Editing a minibinder against a Bacillota nucleotidyltransferase domain-containing protein

Target sequence: MISLRDRVIRRISITLDKELIKVKIAQTLALKPDIRLAYLFGSQAKNTAGVLSDIDVAVFFAETAECAKENIYGYEYDLALELEKALEAGPVDLVVLNKAPIFLRFQVLKGGELVLCRSERERVRFHEETIRLYLDFLPFREIQNSYLKKRIAEGVFGR

Starting binder sequence: NELLEEYSMTREKIKVASFKLQEAEEEAEENGGTKELQEYIEYLKDKISRLEAAREKVKRRLQ

Predicted structure:
Amino acid sequence: MISLRDRVIRRISITLDKELIKVKIAQTLALKPDIRLAYLFGSQAKNTAGVLSDIDVAVFFAETAECAKENIYGYEYDLALELEKALEAGPVDLVVLNKAPIFLRFQVLKGGELVLCRSERERVRFHEETIRLYLDFLPFREIQNSYLKKRIAEGVFGR
Amino acid sequence: NELLEEYSMTREKIKVASFKLQEAEEEAEENGGTKELQEYIEYLKDKISRLEAAREKVKRRLQ
Repeated sequence: MISLRDRVIRRISITLDKELIKVKIAQTLALKPDIRLAYLFGSQAKNTAGVLSDIDVAVFFAETAECAKENIYGYEYDLALELEKALEAGPVDLVVLNKAPIFLRFQVLKGGELVLCRSERERVRFHEETIRLYLDFLPFREIQNSYLKKRIAEGVFGR
Repeated sequence: NELLEEYSMTREKIKVASFKLQEAEEEAEENGGTKELQEYIEYLKDKISRLEAAREKVKRRLQ
């Protein structure tokens, strides 16, 4: 639950400049060595954000990182809160790319804006792996799209 | 199209959060639900609620 102070911060940040958002995310995450890549994505990256839209941030951890320590349940929440405080805006919707479904990983890569990159080699490896996995996924994606179109059409009167 | 991709992306985020919520609730049943676990559960519920609202907003724009 967002505190009253956080709600005031959100109101003030209605028109935050995207470049400022990216810098603040990068500065905050730069303090966390296990986070190797980060992206701003979703509505903020596409300029489709409304006044109270979430700020979508994706992070990629070092493959040797132990994200699953005893506090794993709270880690995602704690990180999102830290970003909200730094941005004076929110909510932040955090995605961990290491275990995200391939469609989501690919969408972040395709439509996201890189805000932190500790190693170009790691970025390229992540990029190549994501594309390879996505290509294996494509046949199932066509089936999924057909189903989604049907569900959306069910809500459209006067087809 | 961009709206259909946004709809699909939102659906995937809901699936991920829902799976995590199910796991967290099962853990709470087994171990009695620590304060930290309960806060995480509430965070996930709030996130899912916001994502569902976002999904419906995109769906209306697709119509």

In the starting model, the 63-residue binder laid two helices across the target. The first covered a largely hydrophobic stretch, including target Phe41, Phe103, Leu104 and Leu148. The second ran past target Tyr73 and Tyr77, and both reached an acidic cluster formed by target Asp54, Asp56 and Asp93. All structures and outcomes here were computed rather than measured, so real binding may differ. Each step edited the best binder so far, called the parent.

Step 1. Glu27Ser + Arg50His received a predicted verdict of impaired binding. In the first helix, Ser27 still touched target Tyr73. In the second, Arg50 had formed a salt bridge with target Asp54 and rested on Pro91, whereas the shorter, mostly neutral histidine held no lasting contact. That loss was the likelier cause, although the edits were not separated.

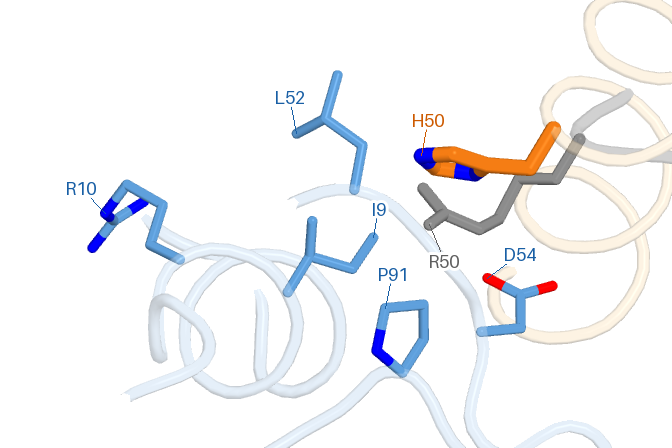
Arg50His near target Asp54 and Pro91, with the old side chain in gray, the new one in orange and target residues in blue. Dashes in these pictures mark polar contacts in a single prediction; the text goes by what most predictions agree on, which may be fewer bonds.

Step 2. Computationally, the binder carrying Lys13His + Glu27Arg bound less well than the parent. Lys13, in the first helix, had paired with target Asp56 and Asp93 and lain against Leu104; histidine touched only target Val95. Binder Lys47 also lost its bridge to target Asp93. Arg27 kept the contact with target Tyr73, which pointed to weakened charge pairing as the problem.

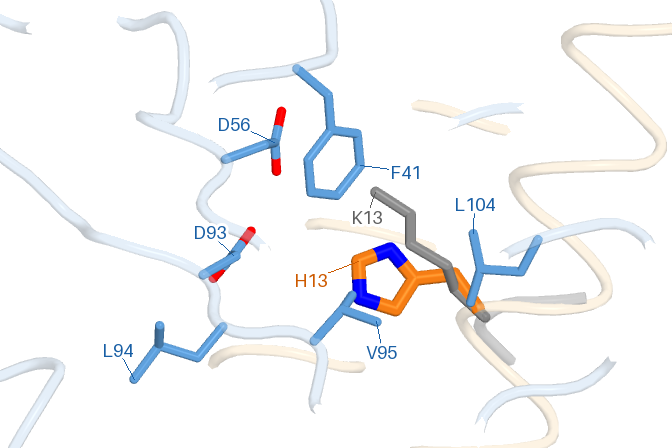
Lys13His with target Asp56, Asp93, Val95 and Leu104.

Step 3. For Leu51Glu + Gln63Tyr, the predicted strength of binding shrank. Leu51 had only grazed target Asp93, but glutamate put a negative charge beside the whole acidic cluster. At the binder's C-terminus, Tyr63 traded target Val156 for Gly155 and Phe157, hydrogen bonding to the latter's backbone. Repulsion plausibly outweighed any benefit there.

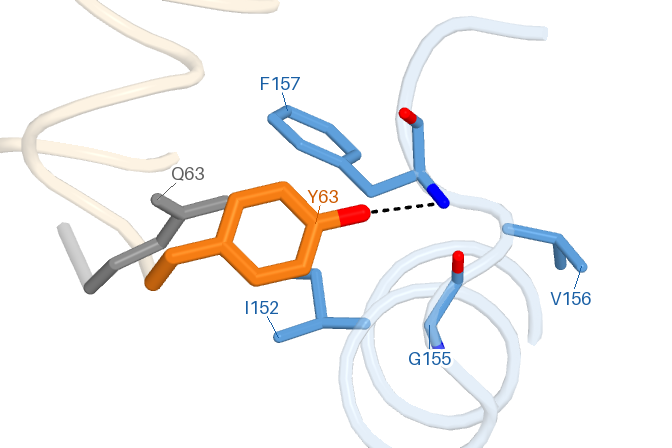
Gln63Tyr with target Gly155, Val156 and Phe157.

Step 4. Lys59Gln was predicted to give an equivalent binder. Neither side chain, late in the second helix, engaged the target consistently, so the charge seemed dispensable. The parent was retained.

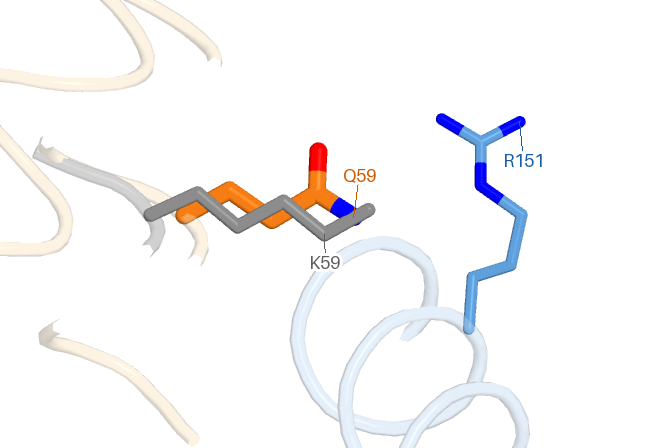
Lys59Gln near target Arg151.

Step 5. Computationally, Met9Trp + Arg50Gln bound far less well than the parent. The model could not place this binder reliably, so its contacts were unknown. Flexible Met9 had nestled among target Phe41, Leu104 and Gln107, where a bulky, rigid tryptophan might not fit. Glutamine also removed the charge facing target Asp54. Either edit, or both, could have been responsible.

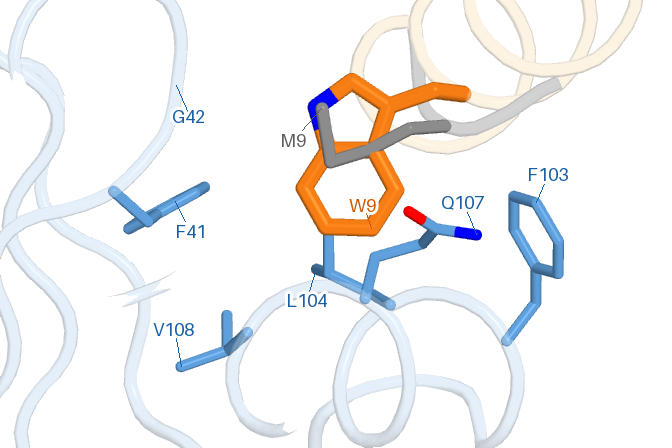
Met9Trp with target Phe41, Leu104 and Gln107.

Step 6. With Glu5Asp, predicted binding grew stronger. Near the start of the first helix, aspartate preserved glutamate's salt bridge to target Lys110 and added contact with Phe103 and Gln107. Binder Tyr7 also reached target Phe157. Being a methylene shorter apparently let the acid sit more snugly without giving up its charge. This variant became the parent.

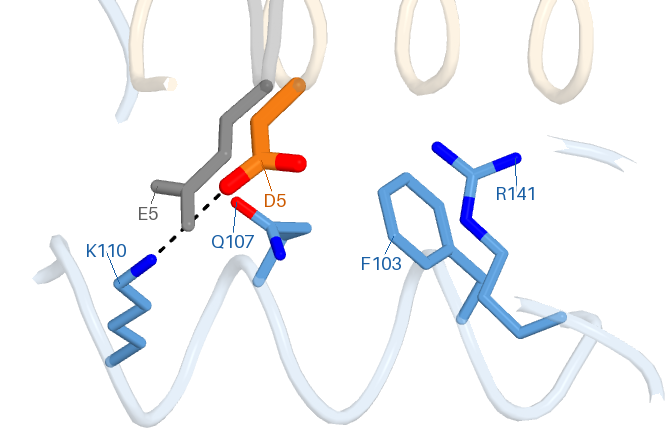
Glu5Asp with target Phe103, Gln107 and Lys110.

Step 7. The predicted verdict on Asp46Gly was an equivalent binder. Midway along the second helix, Asp46 had bridged to target Arg5, while glycine made no persistent contact. That bridge seemed to contribute little, and the edit was not kept.

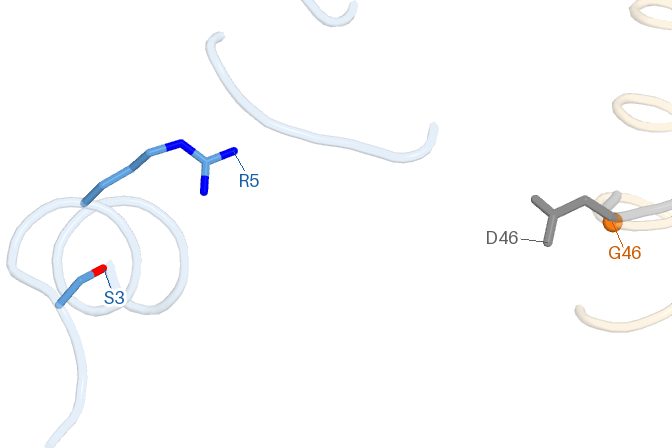
Asp46Gly near target Ser3 and Arg5.

Step 8. Computationally, Asp46Lys bound comparably to the parent and was also set aside. Lysine lost the same bridge to target Arg5 and found no replacement. Since removing and reversing the charge were both tolerated, this pairing was probably peripheral.

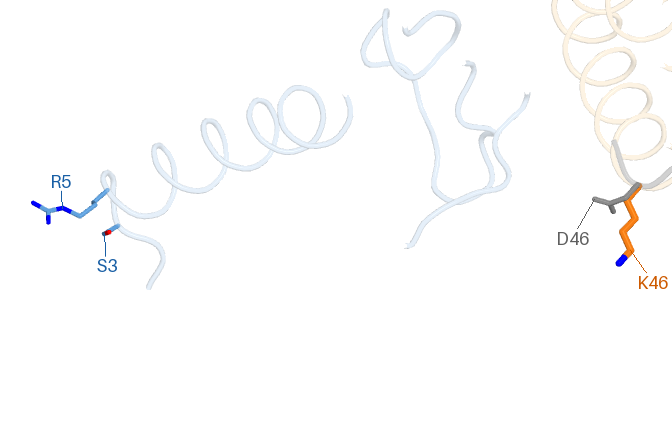
Asp46Lys near target Ser3 and Arg5.

Step 9. For Lys13Arg + Glu36His, the predicted strength of binding increased. Arg13 kept lysine's bridges to target Asp56 and Asp93 and its contact with Phe41 and Leu104; arginine's broad, charged tip suits neighboring carboxylates. Early in the second helix, Glu36 had lacked a stable partner, but His36 met target Gly74 and hydrogen bonded to Asp78, an acid likely to repel glutamate. Binder Tyr43 gained a hydrogen bond to the target Leu94 backbone, while binder Lys47 still touched target Asp93 but lost its salt bridge. Neither edit could be credited alone, and both entered the parent.

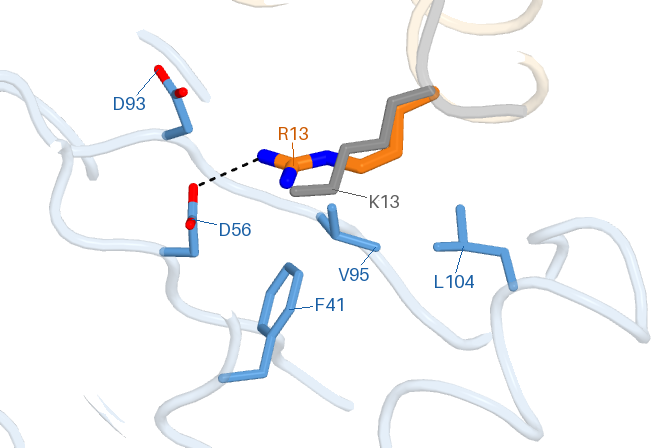
Lys13Arg with target Phe41, Asp56, Asp93 and Leu104.

Step 10. Leu4Phe + Tyr7Phe yielded a binder predicted to be equivalent. In the first helix, Phe4 retained leucine's contacts with target Asn145, Leu148 and Lys149, and Phe7 stayed on target Leu148. Both additionally reached target Ile152, but the extra hydrophobic contact brought no evident benefit, and the parent stood.

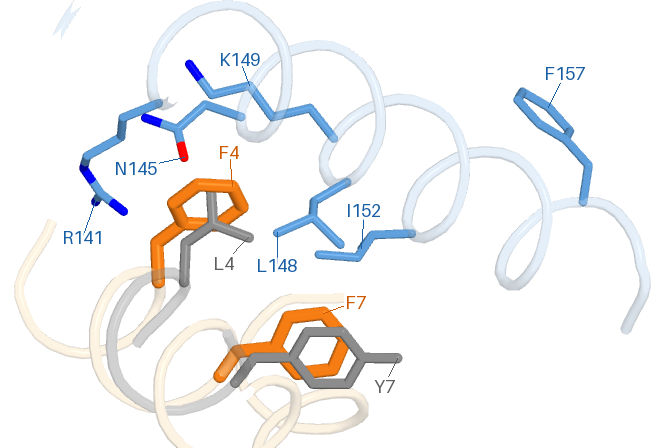
Leu4Phe + Tyr7Phe with target Asn145, Leu148, Lys149 and Ile152.

Step 11. In the calculation, Ser8Ala + Arg13Leu compared unfavorably with the parent. Ala8 remained against target Phe103 but lacked the hydroxyl that had bonded to Arg141. Leu13 kept target Leu104 while losing Phe41 and the bridges to Asp56 and Asp93. Hydrophobic contact alone seemed a poor substitute, though the blame could not be divided.

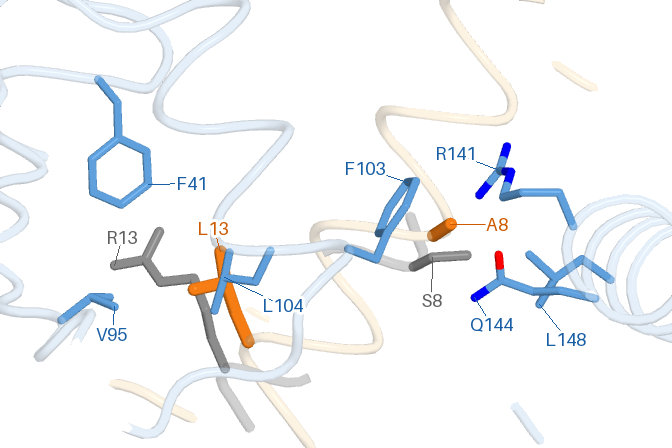
Ser8Ala + Arg13Leu with target Phe41, Phe103, Leu104 and Arg141.

Step 12. For Tyr43Lys + Lys47Val, predicted binding weakened. Tyr43 had spread across target Glu76, Tyr77 and Ala80. Lysine kept only Tyr77 of these, while adding a bridge to target Glu84 and a hydrogen bond to the Val92 backbone. Val47, a helical turn away, still touched target Asp93. Both original side chains had hydrogen bonded to the target Leu94 backbone and neither replacement did, a loss the new bonds apparently failed to offset.

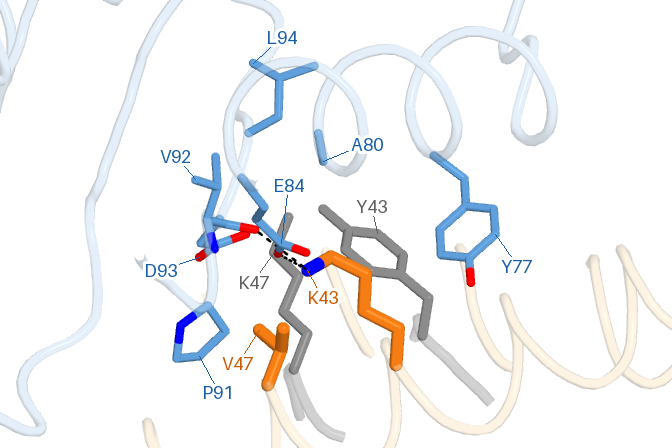
Tyr43Lys + Lys47Val with target Tyr77, Glu84, Val92, Asp93 and Leu94.

Step 13. Tyr7Phe alone drew a predicted verdict of equivalent binding. The ring stayed on target Leu148 and added Ile152 and Phe157. As in step 10, the hydroxyl seemed unnecessary and broader contact earned nothing, so the parent was unchanged.

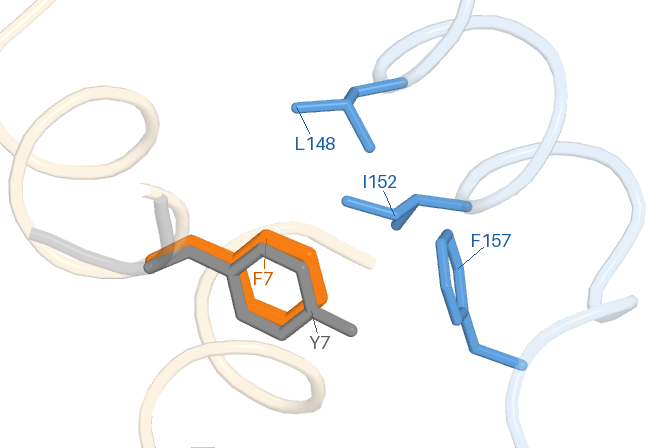
Tyr7Phe with target Leu148, Ile152 and Phe157.

Step 14. Computationally, Glu2Lys bound about as well as the parent. Neither residue near the binder's N-terminus had a regular target partner, which probably explained the indifference to charge. The edit was dropped.

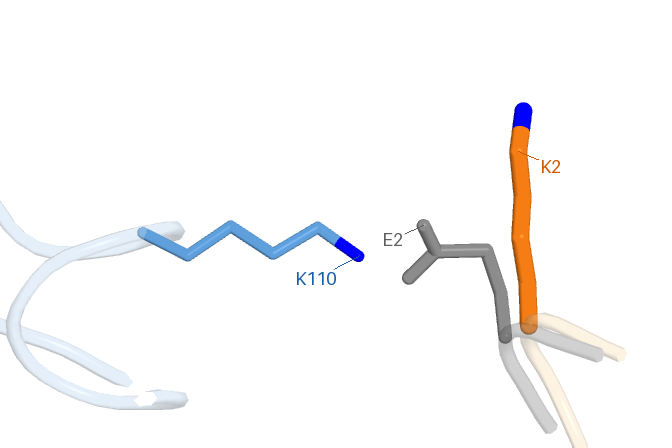
Glu2Lys near target Lys110.

Step 15. With Asp5Tyr + Tyr40Arg, the predicted strength of binding fell sharply. Asp5 had bridged to target Lys110 and Arg141 and touched Phe103 and Gln107; neutral, bulky tyrosine retained only Phe103. In the second helix, Arg40 kept tyrosine's contacts with target Tyr73, Gly74 and Tyr77. Losing the acid was the more visible explanation, though arginine may also have fitted less well than a ring.

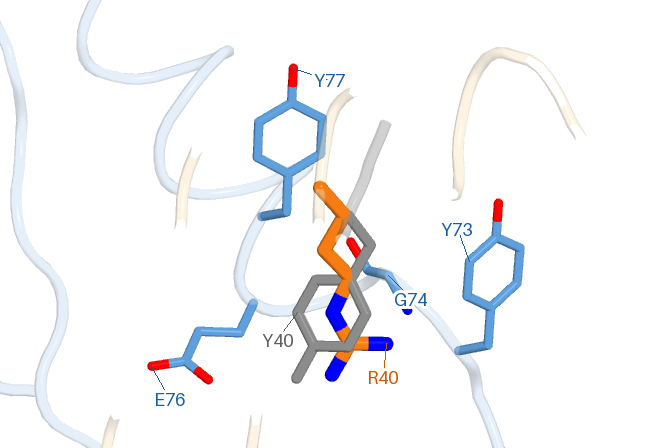
Tyr40Arg with target Tyr73, Gly74 and Tyr77.

Step 16. Arg13Thr + Leu62Val was predicted to give a severely impaired binder. Short, uncharged threonine only brushed target Leu104, abandoning Phe41, Asp56 and Asp93. At the end of the second helix, Val62 kept target Ile152 and added Phe157, making position 13 the stronger suspect.

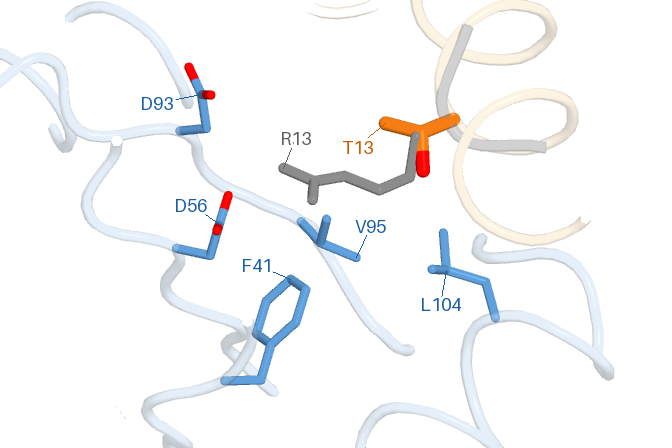
Arg13Thr with target Phe41, Asp56, Asp93 and Leu104.

Step 17. Computationally, Arg13Gln + Arg50Tyr bound much more weakly than the parent. Gln13 retained only target Leu104. Tyr50 lay against target Ser53 and Asp54, hydrogen bonding to the latter's backbone, but lost arginine's bridges to Asp54 and Asp93. Neutral polar groups apparently could not replace the positive charges facing the acidic cluster.

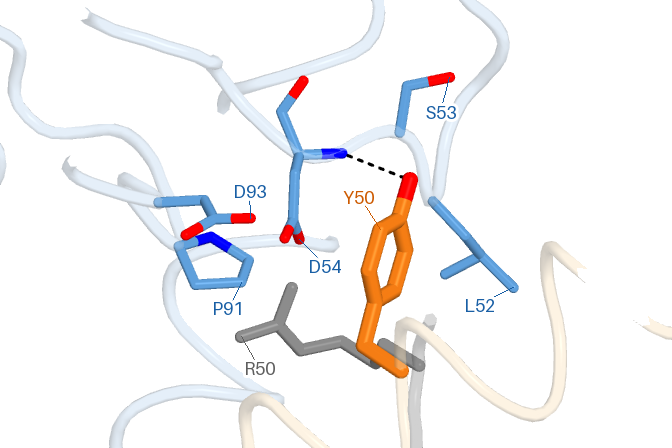
Arg50Tyr with target Ser53, Asp54 and Asp93.

Step 18. For Arg13Tyr + Lys20Glu, predicted binding dropped steeply. Tyr13 touched target Phe41 and Val95 but formed no salt bridges. Further along the first helix, Glu20 lost lysine's pairing with target Glu76 and only skimmed Lys99. The binder also shifted, and its His36 and Tyr43 lost their holds on target Asp78 and Leu94, respectively. Removing positive charge at both positions may have unseated it.

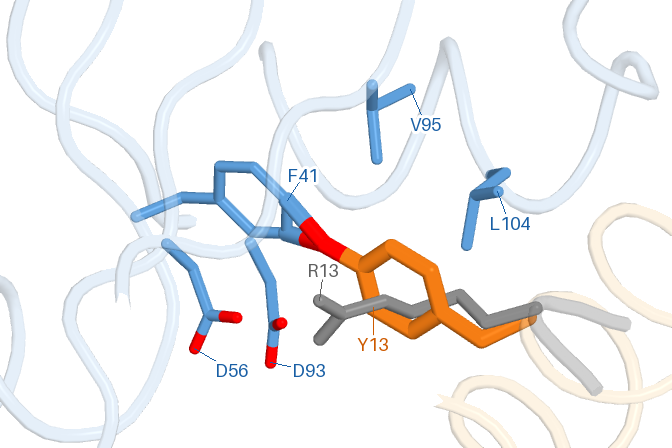
Arg13Tyr with target Phe41, Asp56, Asp93 and Val95.

The best design overall was the parent from step 9, carrying Glu5Asp + Lys13Arg + Glu36His. It was predicted to bind far better than the starting binder, with a confidently modelled interface.

Final binder sequence: NELLDEYSMTRERIKVASFKLQEAEEEAEENGGTKHLQEYIEYLKDKISRLEAAREKVKRRLQ

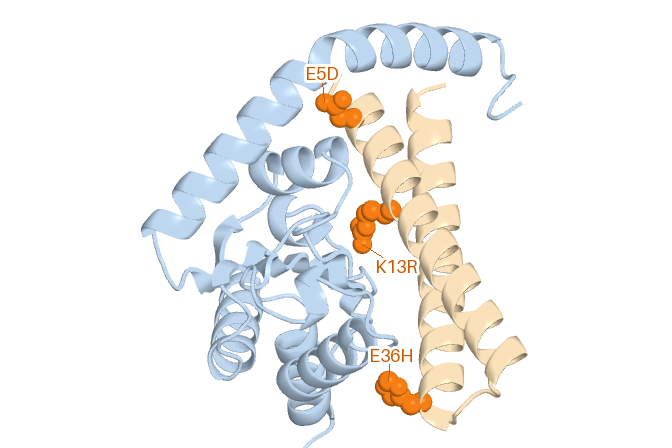
The final complex, with the target in pale blue, the binder in pale orange and side chains that differ from the start as orange spheres.

For this target, the predictions favored long, positively charged side chains at binder positions 13 and 50, facing target Asp54, Asp56 and Asp93. Every variant that gave up either charge fared worse, although each carried a second edit. They also favored a short acid at binder position 5, beside target Lys110 and Arg141, and histidine at 36 near target Asp78, tested only together with Arg13.

The supporting contacts came from binder Met9 against target Phe41 and Leu104, Ser8 bonded to target Arg141, Lys20 paired with target Glu76, Tyr40 over target Tyr73 and Tyr77, and Tyr43 and Lys47 bonded to the target Leu94 backbone. Binder positions 2, 46 and 59 tolerated the substitutions tried, and phenylalanines at 4 and 7 added nothing. With the caution that paired edits blur the cause, the predictions argued against acids at binder positions 20 and 51, bulky rings at 5 and 9, and above all neutral residues in place of the arginines facing the target's acidic cluster.